# A minibinder for a Serinicoccus peptidase domain

## The starting design

The starting design is a 70-residue minibinder with two helices joined by a long loop, followed by a C-terminal strand and tail. Its target is a Peptidase S24/S26A/S26B/S26C domain-containing protein from Serinicoccus.

Target sequence: MPRSRNTQRRLGLARVSGSSMSPTLEAGDTLVVLHGGRPRVGAVVVVRLPADAGGTARPVAVKRLASVRPDGALWVRSDGTGTDSRQLGHLAPGALVAVALLRLPRWRPMRPPRVLRRAAQP

Starting binder sequence: MDDDDFREFLKEFRKLLIATGLMEPDAGPLEPLVDLDPEAREAIIKFAAEIAKNPGSPPGFEEIEVVVDD

Predicted starting complex, target first:
């Protein structure tokens, strides 16, 4: 069994807000996501977007993985309208937060949402 | 476990989520968003088992808010 570096695969929840993945996902959906997972092209992924032009950090986003370069850089697309790699370019491999596995339609929140915040760059 | 067995598991998992108040009964079926490999299926099964053991206190999750870009 190959060992991945620092990859205890762990489930998490991601709450969908907004419509950038409509109609695949709608606001109020919850996703079971897998940290440490290996995304395939076509997967729905949670990614950290780069800071905007003013240097303001962006929160995490859910997007569809359209391609992966050999160096691991990610090309992501919204299924609906929204900012994606067409505006942002490829995302660094470290931008991957999780792979979405399962949609839980209209999951009731158990706790107030937390915004996952990470230092963006290595 | 094959695809049909996993789909039946998801139907039971949905019933559990509804019974515990974690999901609305009219919200629709659980939807896999990718073809799930056996490791991912096993992880989801273990997650459901943890909920079944403590339905009022599901395993510690980080809730991640996904932001609309517009």
């Amino acid at each position: 069994m190959p060992r991945s570096r620092n990859t205890q695969r762990r489930l998490g929840l991601a709450r969908v807000s907004g419509s950038s993945m409509s109609p695949t996902l709608e606001a109020g959906d919850t996703l079971v996501v897998l940290h440490g997972g290996r995304p395939r092209v076509g997967a729905v992924v949670v990614v950290r977007l780069p800071a905007d032009a003013g240097g303001t950090a962006r929160p995490v986003a859910v997007k569809r993985l359209a391609s992966v370069r050999p160096d691991g850089a990610l090309w992501v697309r919204s299924d609906g309208t929204g900012t994606d790699s067409r505006q942002l370019g490829h995302l660094a491999p470290g931008a991957l937060v999780a792979v979405a596995l399962l949609r839980l339609p209209r999951w009731r929140p158990m706790r107030p949402p937390r915004v996952l915040r990470r230092a963006a760059q290595p | 476990m094959d695809d049909d067995d996993f789909r039946e598991f998801l139907k039971e998992f949905r019933k559990l989520l509804i019974a515990t108040g974690l999901m609305e009964p009219d919200a629709g079926p659980l939807e896999p968003l990718v073809d799930l490999d056996p490791e991912a299926r096993e992880a989801i099964i273990k997650f459901a088992a943890e909920i079944a053991k403590n339905p009022g206190s599901p395993p510690g999750f980080e809730e991640i808010e996904v932001v609309v870009d517009d």

The long loop follows the target from Ala100 to Arg108, with binder Glu31 and Leu33 forming backbone hydrogen bonds to target Arg103 and Leu101. Nonpolar side chains from the loop and helices rest on target Leu101, Leu102, Leu104 and Trp107, while acidic ones pair with nearby arginines. All structures and effects described here are model predictions, unverified by measurement.

Each trial is made on the parent sequence, the best design up to that point, and compared with it.

## The long loop and its neighbors

Trial 1. Engineered into the parent sequence, the leucine 22 to phenylalanine replacement is predicted to preserve binding. Like leucine, the ring lies against target Trp107, and the backbone still bonds to target Arg108. The larger side chain seems simply to do the same job.

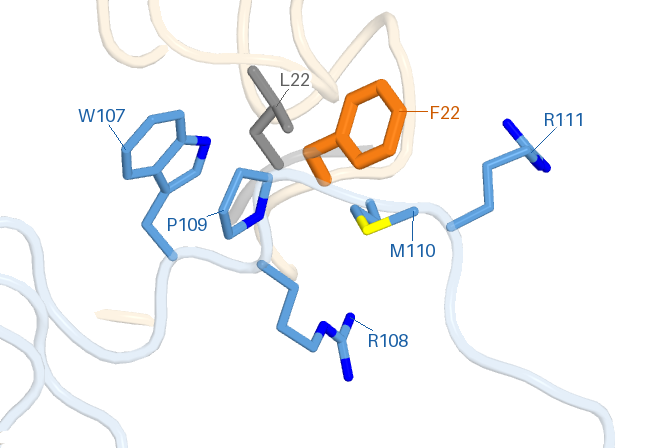
Leucine 22 to phenylalanine near target Trp107 and Arg108, with the old binder overlaid on the new pose, the old side chain gray, the new one orange and target residues blue. Dashes in these pictures mark polar contacts in a single prediction; the discussion ignores those that don't recur across predictions.

Trial 2. Leucine 22 to isoleucine with leucine 36 to threonine has a neutral influence on predicted binding. Ile22 keeps both contacts of leucine, suggesting that several nonpolar shapes fit. The smaller Thr36 lets go of target Leu101, a loss that new packing by binder Phe47 and Val66 may offset.

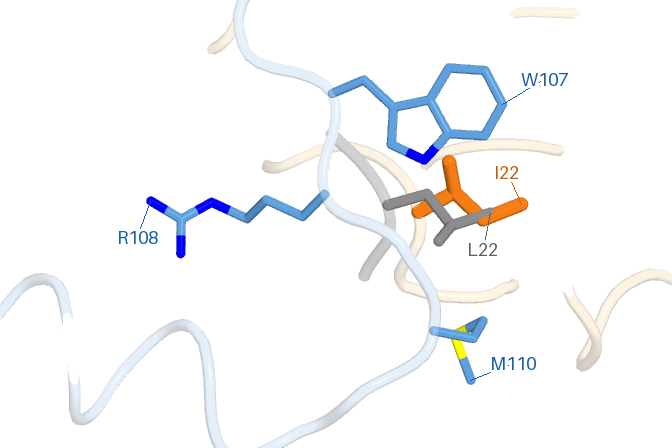
Leucine 22 to isoleucine beside target Trp107, Arg108 and Met110.

Trial 3. With the parent sequence as the baseline, leucine 33 to glutamate with phenylalanine 47 to serine sharply lowers predicted affinity. Binder Leu33 nestles among target Leu25 and Ala100 through Arg103. Glutamate keeps the backbone bond but loses Leu25, Leu102 and Arg103, and its charge probably suits this oily pocket poorly. Ser47 only grazes target Leu11, though removing the ring may also contribute.

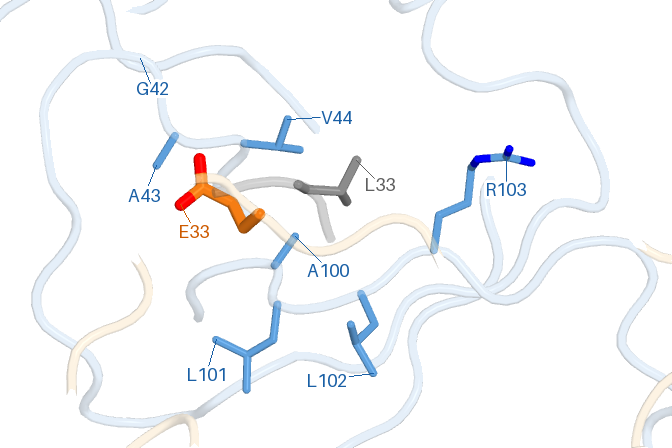
Leucine 33 to glutamate among target Val44 and Ala100 through Arg103.

Trial 4. In comparison to the parent sequence, the binder carrying glutamate 31 to tryptophan and glutamate 65 to tryptophan shows a loss of predicted affinity. Trp31 retains the backbone bond to target Arg103 but gives up the salt bridge and packing. Trp65 gains contact with target Arg15, Pro113 and Val115. Removing two acids near arginines may outweigh that gain, but their effects cannot be separated.

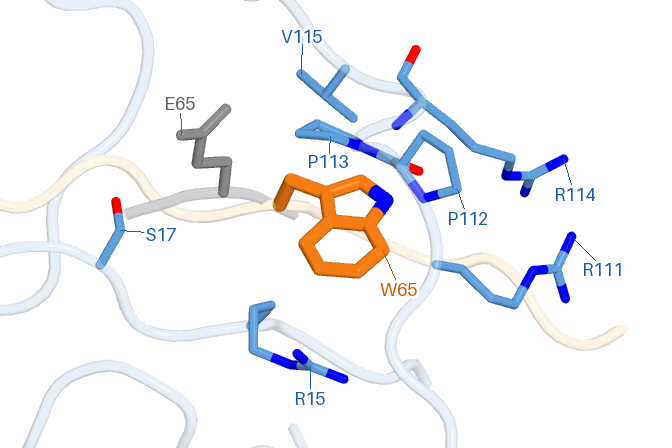
Glutamate 65 to tryptophan near target Arg15, Pro113 and Val115.

## The second helix and C-terminal segment

Trial 5. It would seem that alanine 43 to phenylalanine with proline 58 to arginine leaves predicted affinity where it was. Binder Phe43 reaches beyond target Leu11 to Arg9 and Leu34, while binder Arg58 merely brushes target Leu13. There is evidently room for a ring, though the pair brings no net benefit.

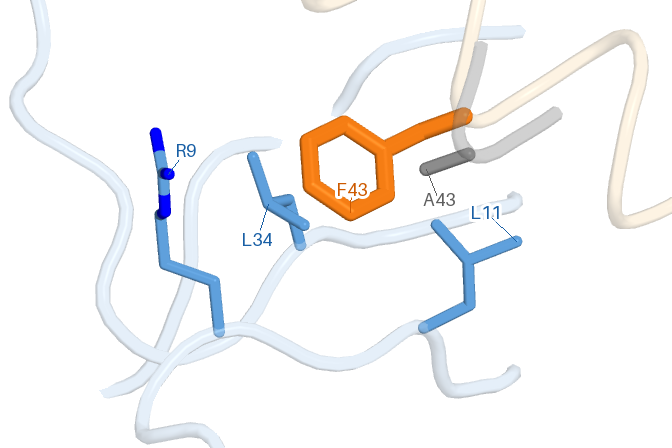
Alanine 43 to phenylalanine beside target Arg9, Leu11 and Leu34.

Trial 6. The binder with aspartate 70 to asparagine is a stronger predicted hit than the parent sequence. The aspartate only skims target Gly82, and its neutral counterpart makes no lasting contact, so local contacts do not explain the gain. Farther away, binder Leu17 moves from target Trp107 to Leu104, which binder Met23 also engages. The parent sequence now carries Asn70.

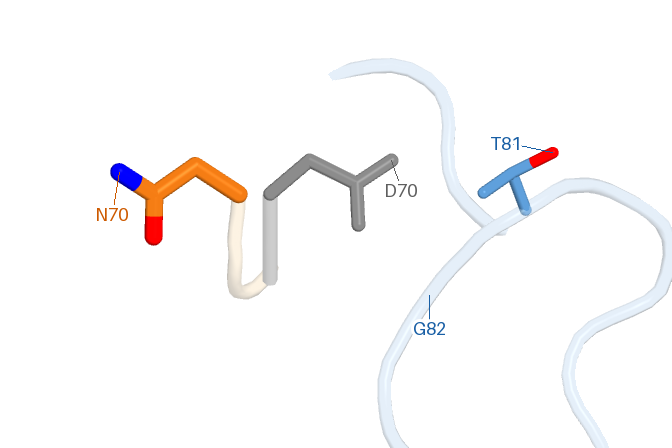
Aspartate 70 to asparagine near target Thr81 and Gly82.

Trial 7. Engineered into this parent sequence, valine 66 to serine is predicted to loosen binding. Binder Val66 rests on target Ala61 and Val62, with backbone bonds to target Arg15 and Ser17. Serine retains only glancing contact with target Ser17 and Val60. A small polar side chain probably covers this nonpolar patch less well than a branched hydrophobic one.

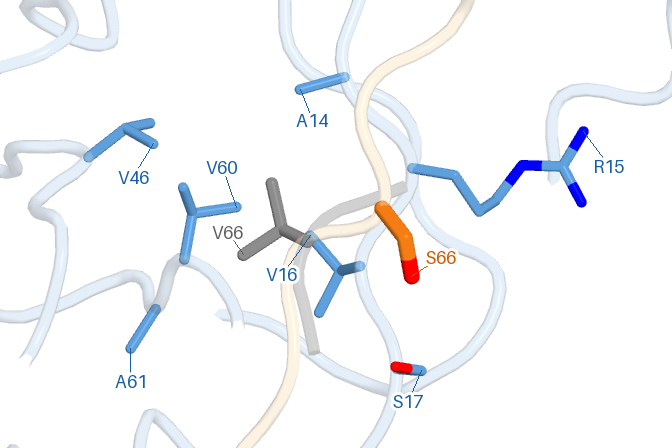
Valine 66 to serine near target Arg15, Ser17, Val60 and Ala61.

Trial 8. Glutamate 63 to glycine in the binder's strand has a neutral influence on modelled binding. The glutamate hardly reaches target Leu13, and glycine has no persistent contact, so little appears to be lost with the side chain.

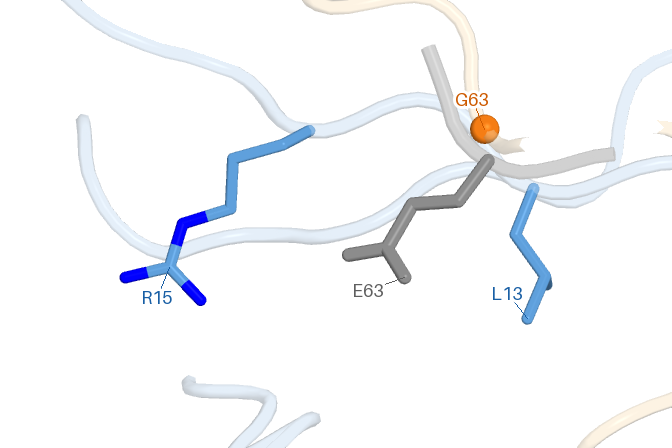
Glutamate 63 to glycine near target Leu13 and Arg15.

## The loop along target Ala100 to Arg108

Trial 9. With the parent sequence as the baseline, alanine 27 to aspartate lowers predicted affinity. Where alanine makes light contact, aspartate settles against target Pro105 and forms a salt bridge with target Arg106. However, binder Leu10 leaves target Leu102, and binder Leu17 and Met23 leave target Leu104. The new charge pair may not repay the rearranged packing.

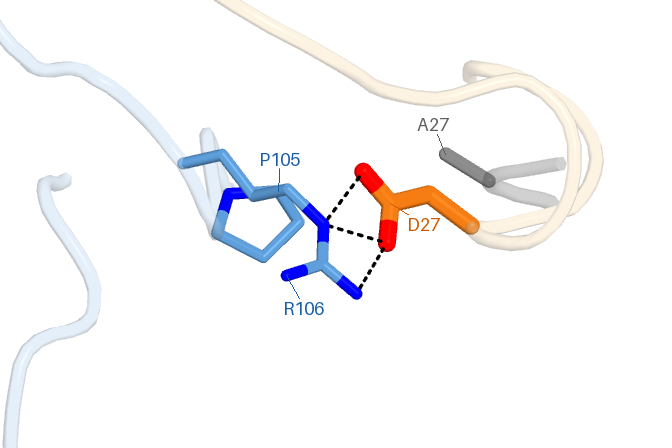
Alanine 27 to aspartate beside target Pro105 and Arg106, with the old binder overlaid on the new pose.

Trial 10. In comparison to the parent sequence, the binder carrying aspartate 26 to glutamate and leucine 33 to isoleucine shows a large loss of predicted affinity. Glu26 loses aspartate's contact with target Trp107. Ile33 keeps the backbone bond but trades target Leu25 for Val44. The pocket may be sensitive to shape as well as polarity, although either replacement could be responsible.

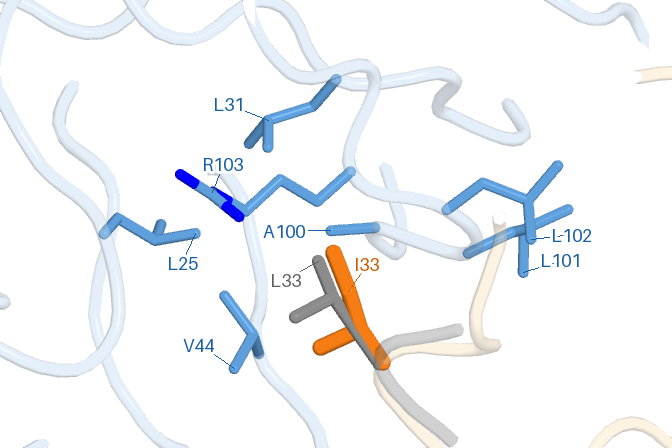
Leucine 33 to isoleucine among target Leu25, Val44 and Leu101.

Trial 11. It would seem that leucine 33 to arginine with glutamate 62 to glutamine leaves predicted affinity much lower. Arg33 loses target Leu25 and Arg103 and brings its positive charge close to target Arg64, which is likely repulsive. Gln62 drops a hydrogen bond to target His35, and the binder shifts on the target.

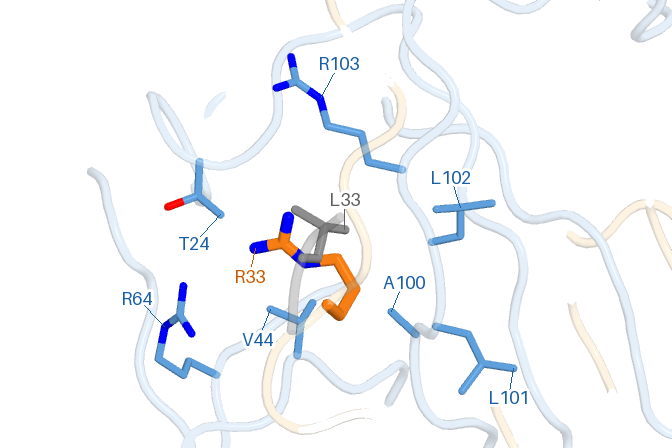
Leucine 33 to arginine near target Arg64, Leu101 and Leu102.

Trial 12. The binder with leucine 33 to tyrosine and valine 34 to arginine is a far weaker predicted hit than the parent sequence. Tyr33 reaches target Leu31 and Val44 but loses Leu25, while Arg34 abandons valine's light contact with target Ala100 and Leu101. The ring may fit the pocket poorly, and the added charge may also hurt.

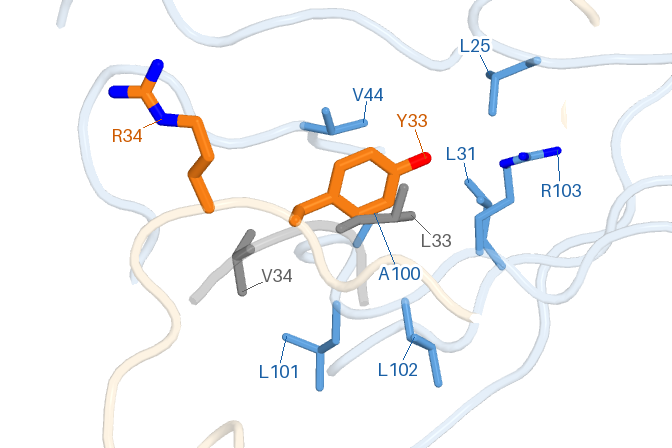
Leucine 33 to tyrosine and valine 34 to arginine near target Leu31, Val44 and Leu101.

Trial 13. Engineered into the parent sequence, leucine 10 to phenylalanine with glutamate 31 to aspartate is predicted to loosen binding greatly. Phe10 still meets target Leu102, and the shorter Asp31 keeps its interactions with target Arg103 while losing Pro105. Binder Leu17 and Met23 leave target Leu104. These modest changes do not explain so large a drop.

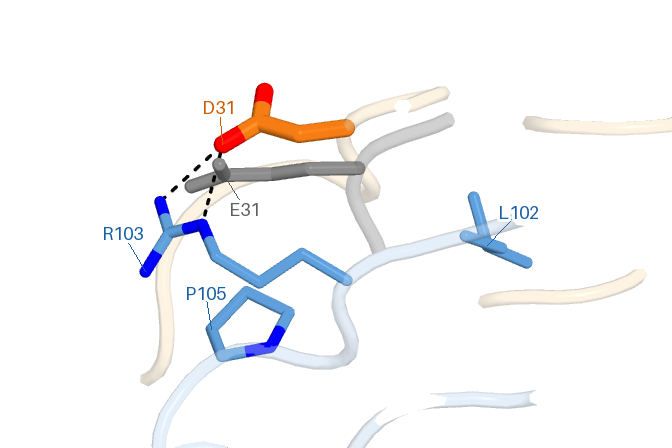
Glutamate 31 to aspartate beside target Leu102, Arg103 and Pro105.

Trial 14. Phenylalanine 13 to tyrosine with proline 29 to tyrosine has a neutral influence on predicted binding. Tyr13 loses phenylalanine's contact with target Leu102, and Tyr29, like proline, only skirts target Arg103 and Pro105. The binder shifts, and new contacts from its Leu17 and Leu22 with target Trp107 through Pro109 may compensate.

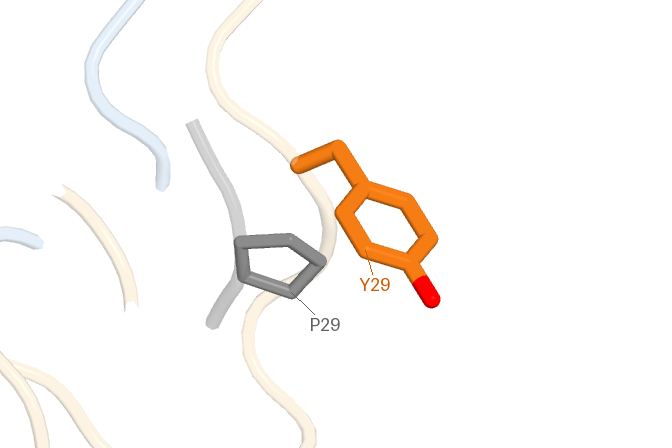
Proline 29 to tyrosine, with no target residue close enough to be drawn.

## The tail, strand and loop

Trial 15. With the parent sequence as the baseline, aspartate 69 to asparagine keeps predicted affinity about level. The salt bridge to target Lys63 and contact with target Thr83 give way to a backbone bond with target Ser17 and packing on target Gly18, Ser20 and Met21. The tail appears to have comparably good alternative positions.

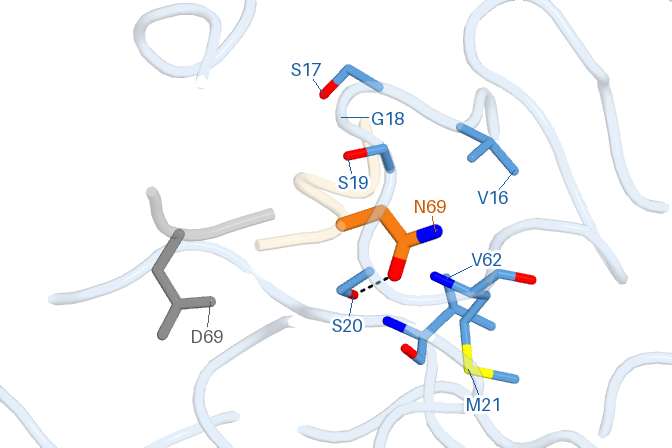
Aspartate 69 to asparagine near target Ser17 through Met21, with the old binder overlaid on the new pose.

Trial 16. In comparison to the parent sequence, the binder carrying glutamate 31 to threonine shows no appreciable change in predicted affinity. Threonine loses the salt bridge to target Arg103 and the packing there and on Pro105, but the backbone bond survives. Binder Glu24 gains a salt bridge to target Arg108, perhaps making up the difference.

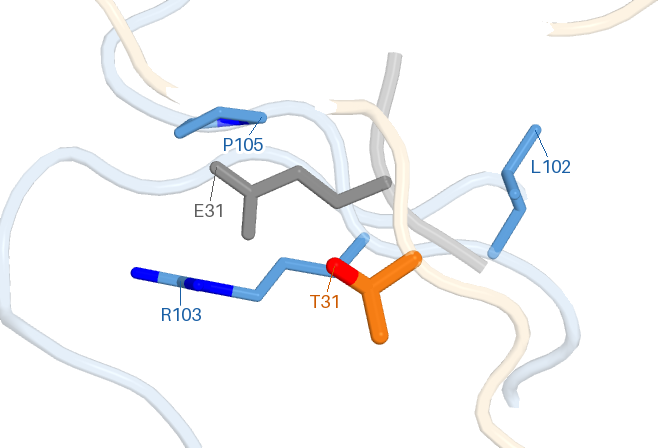
Glutamate 31 to threonine beside target Leu102, Arg103 and Pro105.

Trial 17. It would seem that glutamate 24 to phenylalanine with leucine 33 to methionine leaves predicted affinity far lower. Phe24 gains contact with target Arg106, and Met33 keeps all of leucine's partners while adding target Leu31 and Val44. These contacts do not explain the loss, though binder Leu17, Met23 and Leu30 all leave target Leu104. More contacts at position 33 need not mean a better fit.

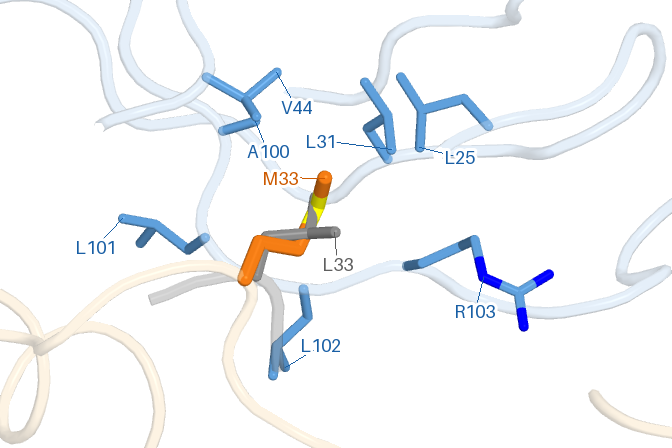
Leucine 33 to methionine among target Leu25, Leu31, Val44 and Leu101.

Trial 18. The binder with glutamate 24 to proline and valine 66 to isoleucine is a stronger predicted hit than the parent sequence. Pro24 rests against target Arg106, where glutamate has no stable contact, and may stiffen the loop. Ile66 stays branched and nonpolar but loses valine's backbone bonds and packing, only grazing target Arg15, Ser17 and Val60. Neither replacement can be credited alone, and both join the parent sequence.

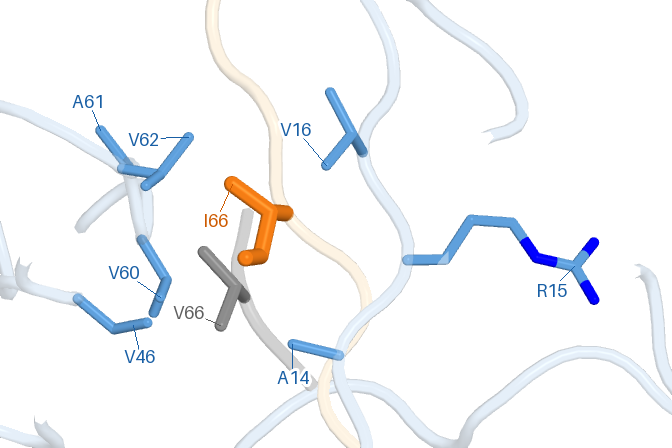
Valine 66 to isoleucine near target Arg15, Val60 and Val62.

Trial 19. Engineered into the updated parent sequence, glutamate 31 to threonine is predicted to loosen binding. This time both the salt bridge and the backbone bond to target Arg103 disappear. Threonine instead bonds to the backbone of target Ala100, and the binder shifts. The contrast with trial 16 suggests that tolerance of threonine depends on whether the rest of the binder holds the loop in place.

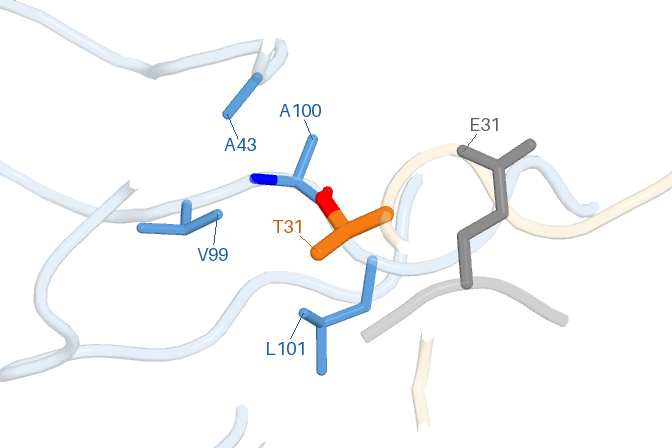
Glutamate 31 to threonine near target Ala100 and Leu101, with the old binder overlaid on the new pose.

## The resulting complex

The best design comes from trial 18 and carries glutamate 24 to proline, valine 66 to isoleucine and aspartate 70 to asparagine. It is predicted to bind better than the starting design, with a confidently modelled interface.

Final binder sequence: MDDDDFREFLKEFRKLLIATGLMPPDAGPLEPLVDLDPEAREAIIKFAAEIAKNPGSPPGFEEIEIVVDN

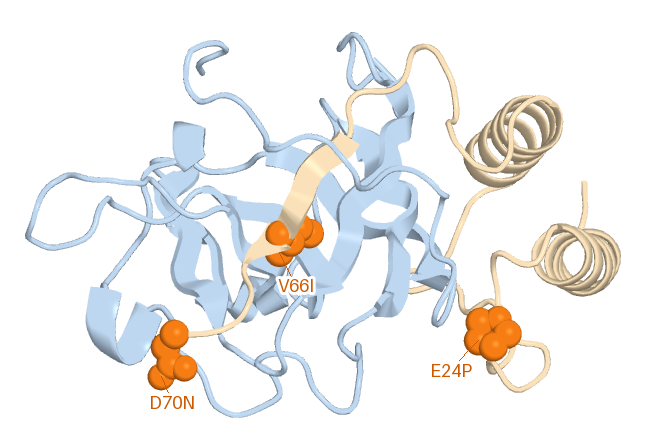
The whole final complex, with the target pale blue, the binder pale orange and the side chains that differ from the start as orange spheres.

## What the target wants from a binder

The predictions favor a loop that runs along target Leu101 to Arg103, held by backbone bonds from binder positions 31 and 33. Leucine is preferred at 33. Every alternative tried, whether charged, aromatic or aliphatic, accompanies a large predicted loss, although each comes with a second replacement. Glutamate is the safest choice at 31, where it pairs with target Arg103.

Around this core, the models favor nonpolar cover: binder Leu10 on target Leu102, Met23 and Leu30 on target Leu104, Leu17 on target Trp107, and Ile44 on target Leu101. Binder position 22 accepts several large hydrophobic side chains. Proline at 24 together with isoleucine at 66 is favored, as is neutral asparagine at 70.

The predictions argue against a charge at binder position 33, serine at 66 and aspartate at 27. They also caution against counting on an extra salt bridge or a larger side chain, since added local contacts can coincide with lost packing elsewhere.